# Reading a minibinder's interface with a tetratricopeptide repeat protein

One leucine on the target lies where two helices of the binder come together, within reach of side chains from both. It belongs to a tetratricopeptide repeat protein from Cytophagales, and the sequence here may be a single domain of that protein. Facing it is an 84-residue minibinder.

Target sequence: MSAIQELDDNTHQQIARRSAAGNEYMEQGNYVSAIDEFRAAFKLVPEPYQDSDASLGLLASLGEAYYFTGEYLHAHAALAKAMHVPGAIGTPHIHLRLGEVQFELGNTQRAADELLRAYMGGGEEIFEGEDEKYFAFLKRNAVL

Starting binder: MSEAERIVMELMKEFNEVRKRVLEEIRESGDPGSPENQRAKRKLDRLDEIEDEMPWLAYEGDEESLEKFDEALEEFREILEELR

Structure prediction before any mutation:
């Protein structure tokens, strides 16, 4: 094993450890610590990040954590970056969260588009448990 | 919230209004495939790409990220002005 391959394996293990720690903090509702772990993990992902198996999960989780802390610009940053990773477009939950974030930021055109994509992929059920204002907004601003 | 992040928030609001207007103008033209309307669509697409990138660069906040942010910001403002 070369030094280059050994460093790459160590990097993958660090990413996995930090991601697992971040997920545990999410389950505890400790979003601040979850953010710290997910950010640290993502900094270890080599460019282009779109090719790494870890990227979609890390960016989606980071965006989720920022959404729950109400840091909507930071949530947008992570979720928008996630949308450029393969598999993101086929994940209605990411569209849901991005649409909610866009709503909170006042980006009404994009909020309606993303919430519609979430609805088309997940149906009305994806909005169960969410603040009712988001589905109400979608109904007013999109042809369902 | 940093100064860069505040700038992003202001630009996102302005772009939201410009996007709405430009799409309406294309629809009202009845000729979305015209070269002029296709150029406008490409400009909107480029602004969408930059809007996805700028918040992350502002958030990272290190010297390299802020240099890239300044470049993205300049391009964003140029395209936005072209669409006014």
């Amino acid at each position: 094993m070369s030094a280059i391959q050994e460093l790459d394996d160590n990097t993958h293990q660090q990413i996995a450890r930090r991601s697992a720690a971040g997920n545990e903090y999410m389950e505890q509702g400790n979003y601040v610590s979850a953010i710290d772990e997910f950010r640290a993990a993502f900094k270890l992902v080599p460019e282009p990040y779109q090719d790494s198996d870890a990227s979609l999960g890390l960016l989606a989780s980071l965006g989720e954590a920022y959404y729950f802390t109400g840091e909507y610009l930071h949530a947008h940053a992570a979720l928008a970056k996630a949308m450029h990773v393969p598999g993101a477009i086929g994940t209605p939950h990411i569209h849901l969260r991005l649409g909610e974030v866009q709503f909170e930021l006042g980006n009404t055109q994009r909020a309606a588009d993303e919430l519609l994509r979430a609805y088309m992929g997940g149906g009305e059920e994806i909005f169960e448990g969410e603040d009712e204002k988001y589905f109400a907004f979608l109904k007013r601003n999109a042809v369902l | 919230m940093s100064e860069a992040e505040r700038i992003v928030m202001e630009l996102m609001k302005e772009f939201n209004e410009v996007r709405k207007r430009v799409l309406e103008e294309i629809r009202e033209s009845g000729d979305p495939g015209s070269p002029e309307n296709q150029r406008a669509k490409r400009k909107l697409d480029r602004l969408d790409e930059i809007e996805d990138e700028m918040p992350w660069l502002a958030y990272e906040g290190d010297e390299e990220s802020l240099e890239k942010f300044d470049e993205a910001l300049e391009e964003f403002r140029e395209i936005l002005e072209e669409l006014r």

Every structure and binding outcome here is computed, and none is measured. Each design makes one substitution in the reference, the best binder so far, and the substitution is carried forward only if predicted binding improves.

At the start, the binder's first helix runs from that leucine, target Leu73, to the target's Asn107, Thr108 and Gln109. Its second helix presents acidic side chains to target Arg110, a tryptophan to the surface around target Phe42 and Ala77, and a tyrosine to target Arg39 and Tyr66.

## Polar contacts around the target's His74, Thr108 and Arg110

E5A, in the binder's first helix, weakens predicted binding. Glu5 rests against target Leu73 and hydrogen bonds to target His74. Alanine cannot make that bond and hardly reaches the leucine. Binder Tyr59 also loses its hydrogen bond to target Arg39.

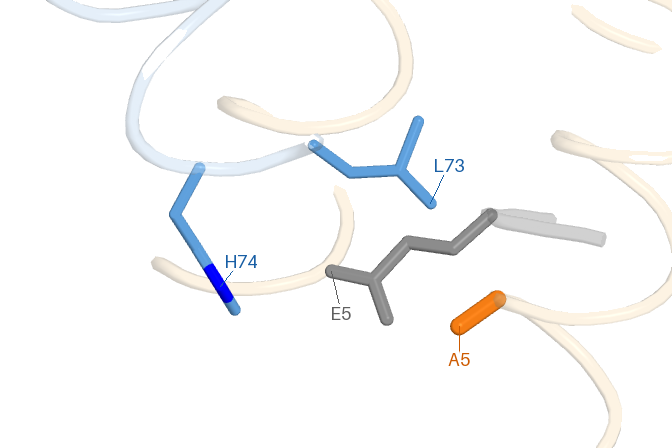
E5A beside target Leu73 and His74, with the old side chain in gray, the new one in orange and target residues in blue. Here and below, any dashes link polar atoms that lie close in one sampled model; a bond that most other predictions lack is treated as absent in the text.

With N16Q, further along the same helix, predicted binding is about the same. Asn16 touches target Asn107 and hydrogen bonds to Thr108 and the Gln109 backbone. The longer glutamine keeps the first two interactions and moves its backbone bond to Thr108, which may be an even trade. Binder Glu51 loses its salt bridge to target Arg110 at no evident net cost. The reference keeps asparagine.

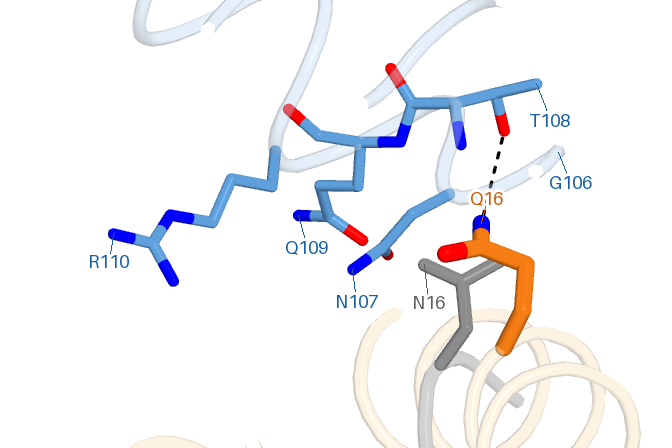
N16Q alongside the target stretch from Gly106 to Arg110.

Predicted binding is weaker for E5S. Serine is polar but probably too short for this position: glutamate's hydrogen bond to target His74 disappears, and Leu73 is only grazed. Binder Val8 picks up a contact with that leucine, while binder Asn16 loses its bond to the target's Gln109 backbone.

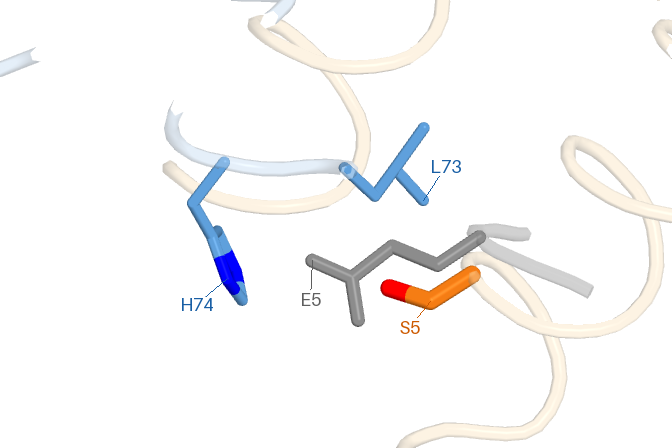
E5S with target Leu73 and His74.

E51R, in the second helix, makes predicted binding far weaker. Glu51 forms a salt bridge with target Arg110 and uses its backbone to hydrogen bond to target His76. The arginine design yields no reliable bound arrangement, so its contacts cannot be read. Repulsion between the new positive charge and Arg110 is a plausible cause.

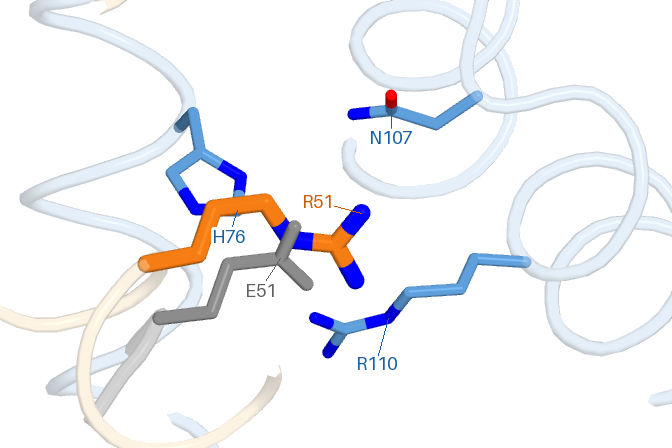
E51R near target His76, Asn107 and Arg110.

The E5Y design has weaker predicted binding. Like glutamate, tyrosine touches target Leu73 and hydrogen bonds to His74, and it also leans against the histidine. Further along, however, binder Asn16 loses its hydrogen bonds to target Thr108 and Gln109. The bulky ring may fit locally at the expense of how the whole helix sits.

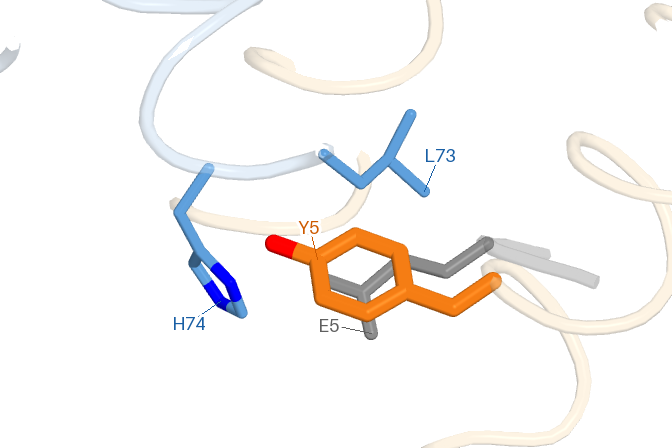
E5Y next to target Leu73 and His74.

## Along the target helix from Leu73 to His84

M12T, in the first helix, gives weaker predicted binding. The long, flexible Met12 lies against target His76, whereas the short, branched threonine only skims Asn107, suggesting that reach matters here. Binder Leu23 gains a contact with target Gln109, but binder Asn16 loses its bonds to that residue and to Thr108.

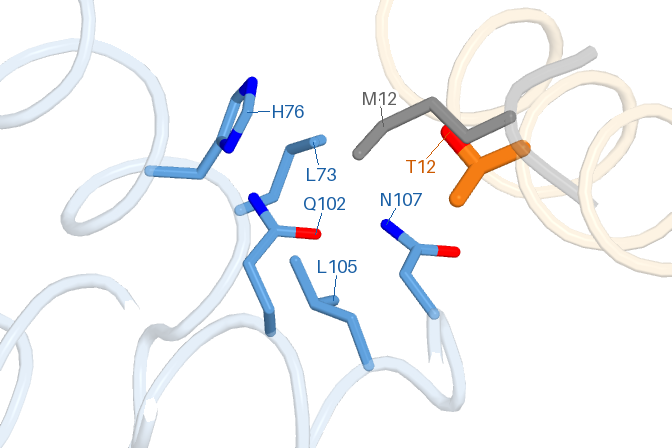
M12T among target Leu73, His76, Gln102, Leu105 and Asn107.

E5L weakens predicted binding. Leucine preserves the contact with target Leu73 but has no polar group to replace glutamate's bond to His74. Binder Asn16 again loses its bonds to target Thr108 and Gln109. Hydrophobic contact alone appears insufficient at position 5.

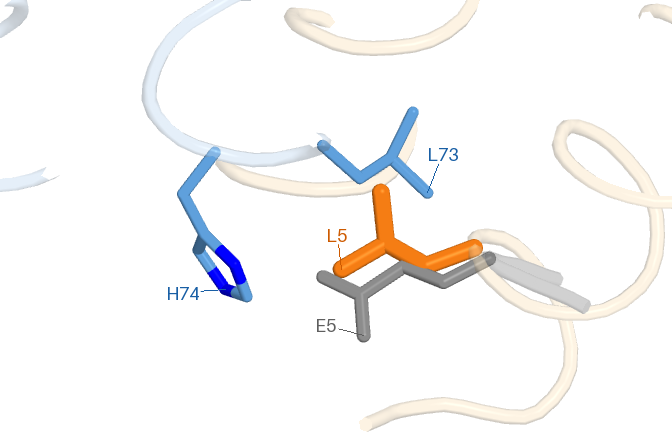
E5L facing target Leu73 and His74.

For D52E, in the second helix, predicted binding comes out weaker. Asp52 sits against target Ala80 and forms a salt bridge with Arg110. Glutamate keeps the Ala80 contact but trades the salt bridge for a hydrogen bond to target His84, so one extra methylene seems enough to redirect the charge. The first helix gains contacts with target Leu73, His74 and Asn107, but binder Asn16 loses its original hydrogen bonds, and binder Glu51 its backbone bond to target His76.

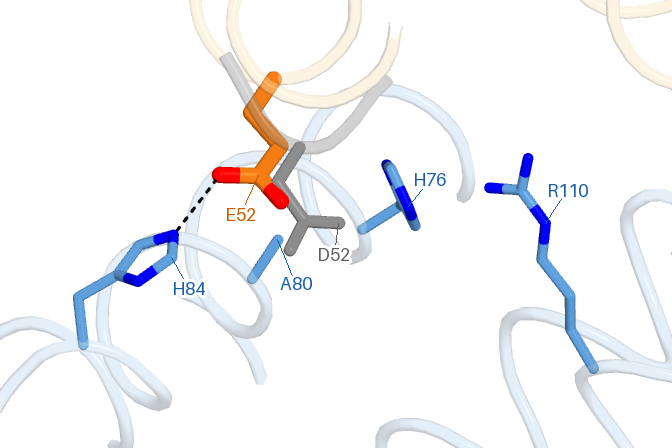
D52E with target His76, Ala80, His84 and Arg110.

M12Q leaves predicted binding weaker. Glutamine is about as long as methionine, yet instead of settling against target His76 it only brushes that residue, Leu73, Leu105 and Asn107. Binder Asn16 switches its hydrogen bonding from target Thr108 and Gln109 to Asn107, and binder Glu51 loses its bond to His76. Taken with the threonine result, this suggests that position 12 needs both length and nonpolar character.

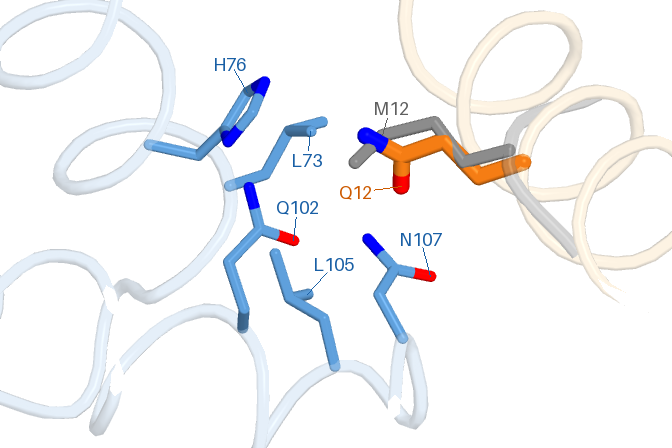
M12Q amid target Leu73, His76, Gln102, Leu105 and Asn107.

Predicted binding is far weaker with W56L, in the second helix. The broad ring system of Trp56 spans the target's Phe42, Leu59, Ala77, Ala78 and Lys81. Leucine reaches only Ala77 and Lys81. Although hydrophobic, it is apparently too small to cover this largely nonpolar patch.

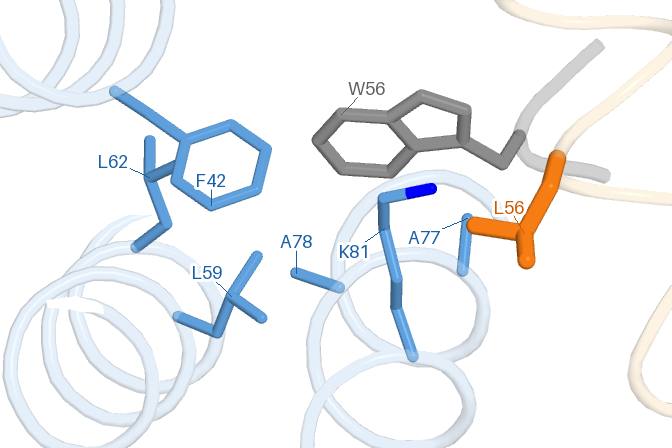
W56L against target Phe42, Leu59, Leu62, Ala77, Ala78 and Lys81.

D52N results in weaker predicted binding. Asparagine has nearly the shape of aspartate and still touches target Ala80, but it is neutral, so the salt bridge to target Arg110 becomes an ordinary hydrogen bond. Binder Asn16 also loses its bonds to target Thr108 and Gln109. Read beside D52E, this suggests that charge and length both count.

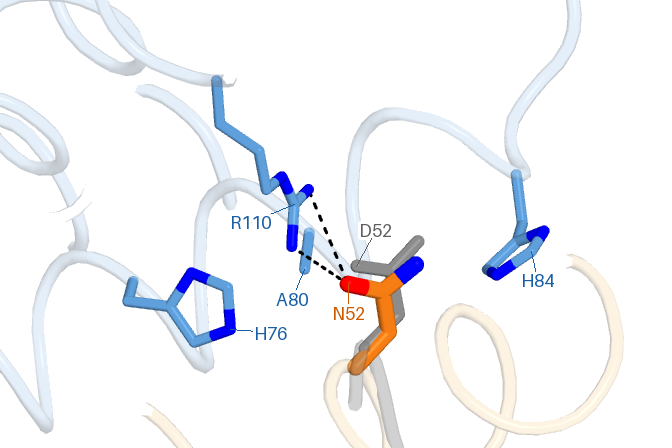
D52N beside target His76, Ala80, His84 and Arg110.

## The surface from target Leu73 across to Arg110

M9L, in the first helix, makes predicted binding stronger and becomes the reference. Met9 touches target Leu73 and Leu105, while leucine touches only Leu73, so the contacts do not explain the gain. One possibility is that leucine, which suits helices and is less flexible, gives up less freedom on binding.

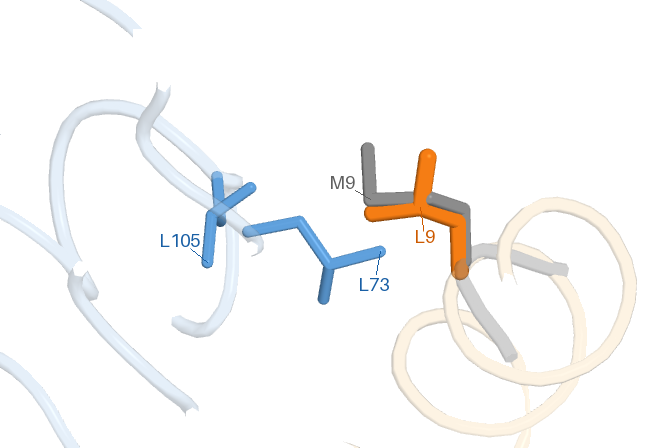
M9L with target Leu73 and Leu105.

With P55A, in the second helix, predicted binding is stronger, and the substitution joins M9L in the reference. Pro55 contacts target Leu73, His76 and Ala77, of which alanine keeps only Ala77. Proline lacks the backbone NH that helices use for hydrogen bonding, so alanine may let this segment sit more comfortably.

The surroundings shift too. Binder Met12 gains contact with target Leu73 and Leu105, and binder Asp52 gains a hydrogen bond to target His76. Binder Glu51 gives up bonds to target His76 and Asn107, and binder Trp56 a contact with target Leu62.

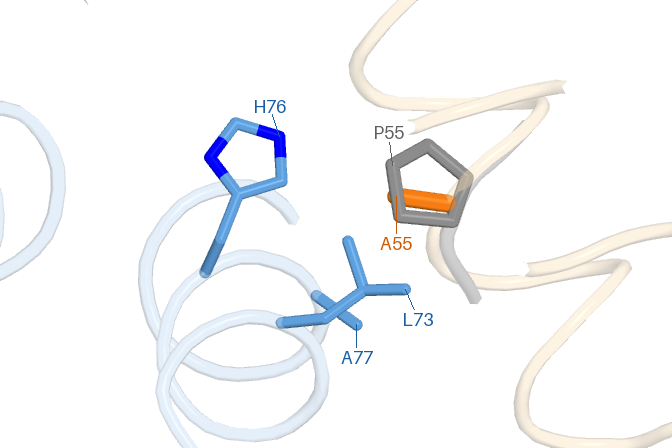
P55A opposite target Leu73, His76 and Ala77.

E51L strengthens predicted binding and is carried forward with M9L and P55A. Glutamate's salt bridge to target Arg110 goes, and leucine makes no consistent contact with the target. Binder Asp48 now meets Arg110, while binder Met12 moves from target Leu73 and His76 to Asn107. The benefit may be indirect: leucine favors a helix and could ease charge crowding near binder Asp48 and Asp52, without the positive charge that E51R brings.

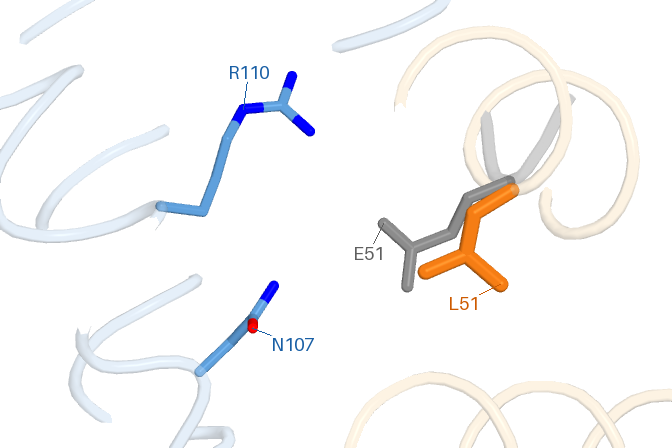
E51L near target Asn107 and Arg110.

L9I leaves predicted binding essentially unchanged. Isoleucine touches target Leu73 just as leucine does, and binder Tyr59 adds a contact with target Ala77. Either branched hydrophobic shape seems to serve, and Leu9 stays in the reference.

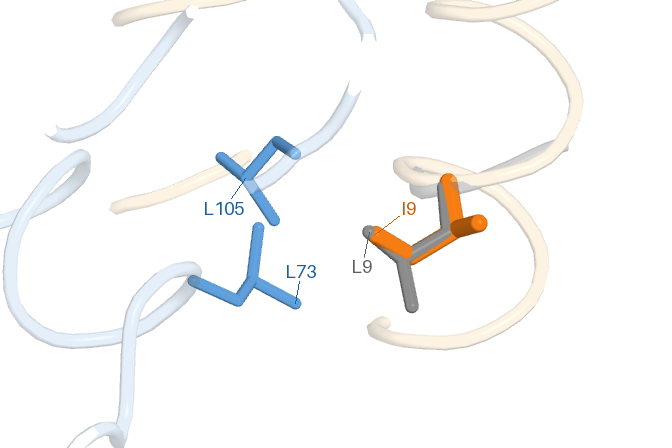
L9I beside target Leu73 and Leu105.

## The flanks at target Gln109 and Arg39

Predicted binding is weaker with N16P. In the reference, Asn16 lies against target Asn107 and Gln109 and hydrogen bonds to the Thr108 side chain and the backbones of Thr108 and Gln109. Proline holds no lasting contact and may also distort the first helix. Binder Lys20 and Asp48 lose their close contacts with target Gln109 and Arg110, respectively, and binder Met12 shifts back from target Asn107 to Leu73 and His76.

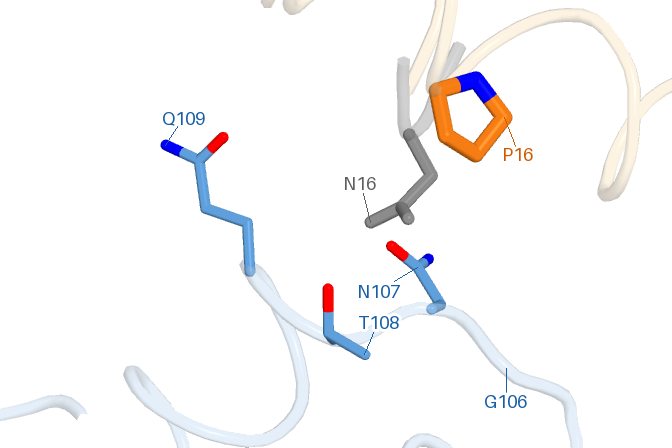
N16P alongside target Gly106, Asn107, Thr108 and Gln109.

R19K, in the first helix, makes little difference to predicted binding. Both long, positively charged side chains rest against target Gln109, so that contact does not seem to need arginine's guanidinium group. Binder Tyr59 gains a contact with target Ala77, and binder Asp48 no longer nestles against target Arg110. The reference retains Arg19.

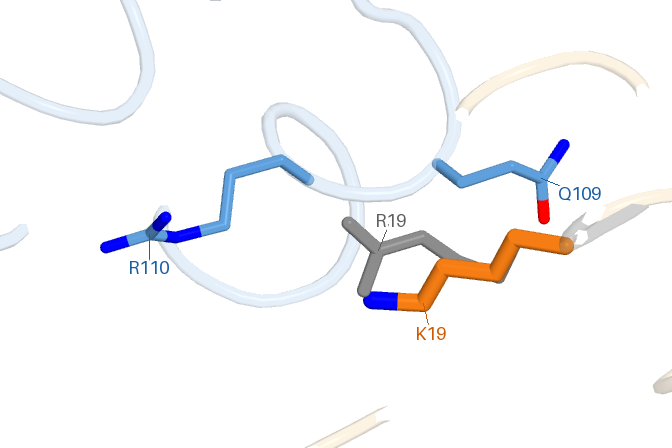
R19K with target Gln109 and Arg110.

Y59R, in the second helix, gives much weaker predicted binding. Tyr59 lies against target Arg39, Tyr66 and His74 and hydrogen bonds to the first two. Arginine keeps the Tyr66 bond and the His74 contact, but brings a positive charge close to Arg39. Repulsion and the loss of the aromatic ring probably both contribute. On the first helix, binder Asn16 trades its bonds to target Thr108 for one to Asn107, and binder Met12 moves from target Asn107 to His76.

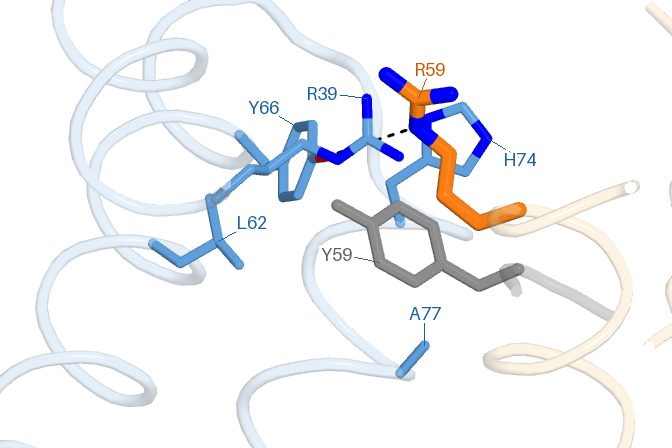
Y59R among target Arg39, Leu62, Tyr66, His74 and Ala77.

## The whole interface

The best design overall combines M9L, P55A and E51L. Its predicted binding is far stronger than that of the starting binder, and its interface is modelled with confidence.

Final binder: MSEAERIVLELMKEFNEVRKRVLEEIRESGDPGSPENQRAKRKLDRLDEILDEMAWLAYEGDEESLEKFDEALEEFREILEELR

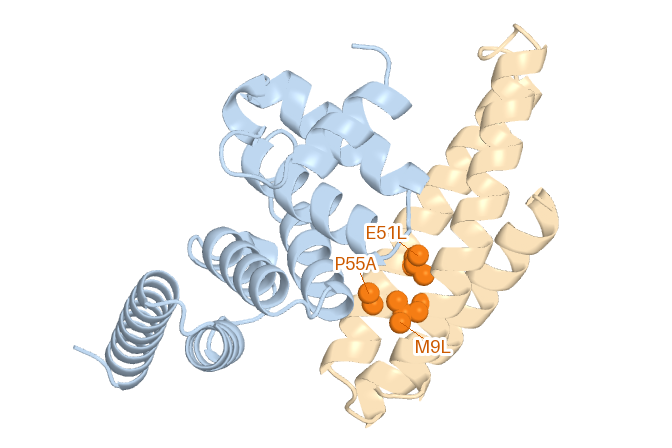
The final complex, with the target in pale blue, the binder in pale orange and the side chains that differ from the start as orange spheres.

The predictions favor a binder anchored by aromatic side chains on its second helix. Trp56 covers the nonpolar patch around target Phe42, and Tyr59 offers both a ring and a hydroxyl to target Arg39 and Tyr66. Nearby, target Arg110 pairs with binder Asp48 and Asp52, and position 52 does best with a side chain that is both short and acidic.

On the first helix, they favor Glu5 for its bond to target His74, a long nonpolar methionine at position 12, and an asparagine or glutamine at 16 to hydrogen bond around target Thr108. Arginine and lysine serve about equally at 19. The gains come from supporting positions: leucine or isoleucine at 9, leucine at 51 and alanine at 55. Each touches less of the target than the starting residue, so the benefit may lie in how the binder holds its shape.

The predictions argue against shrinking Trp56, placing positive charge beside target Arg39 or Arg110, and using proline at binder position 16 or 55.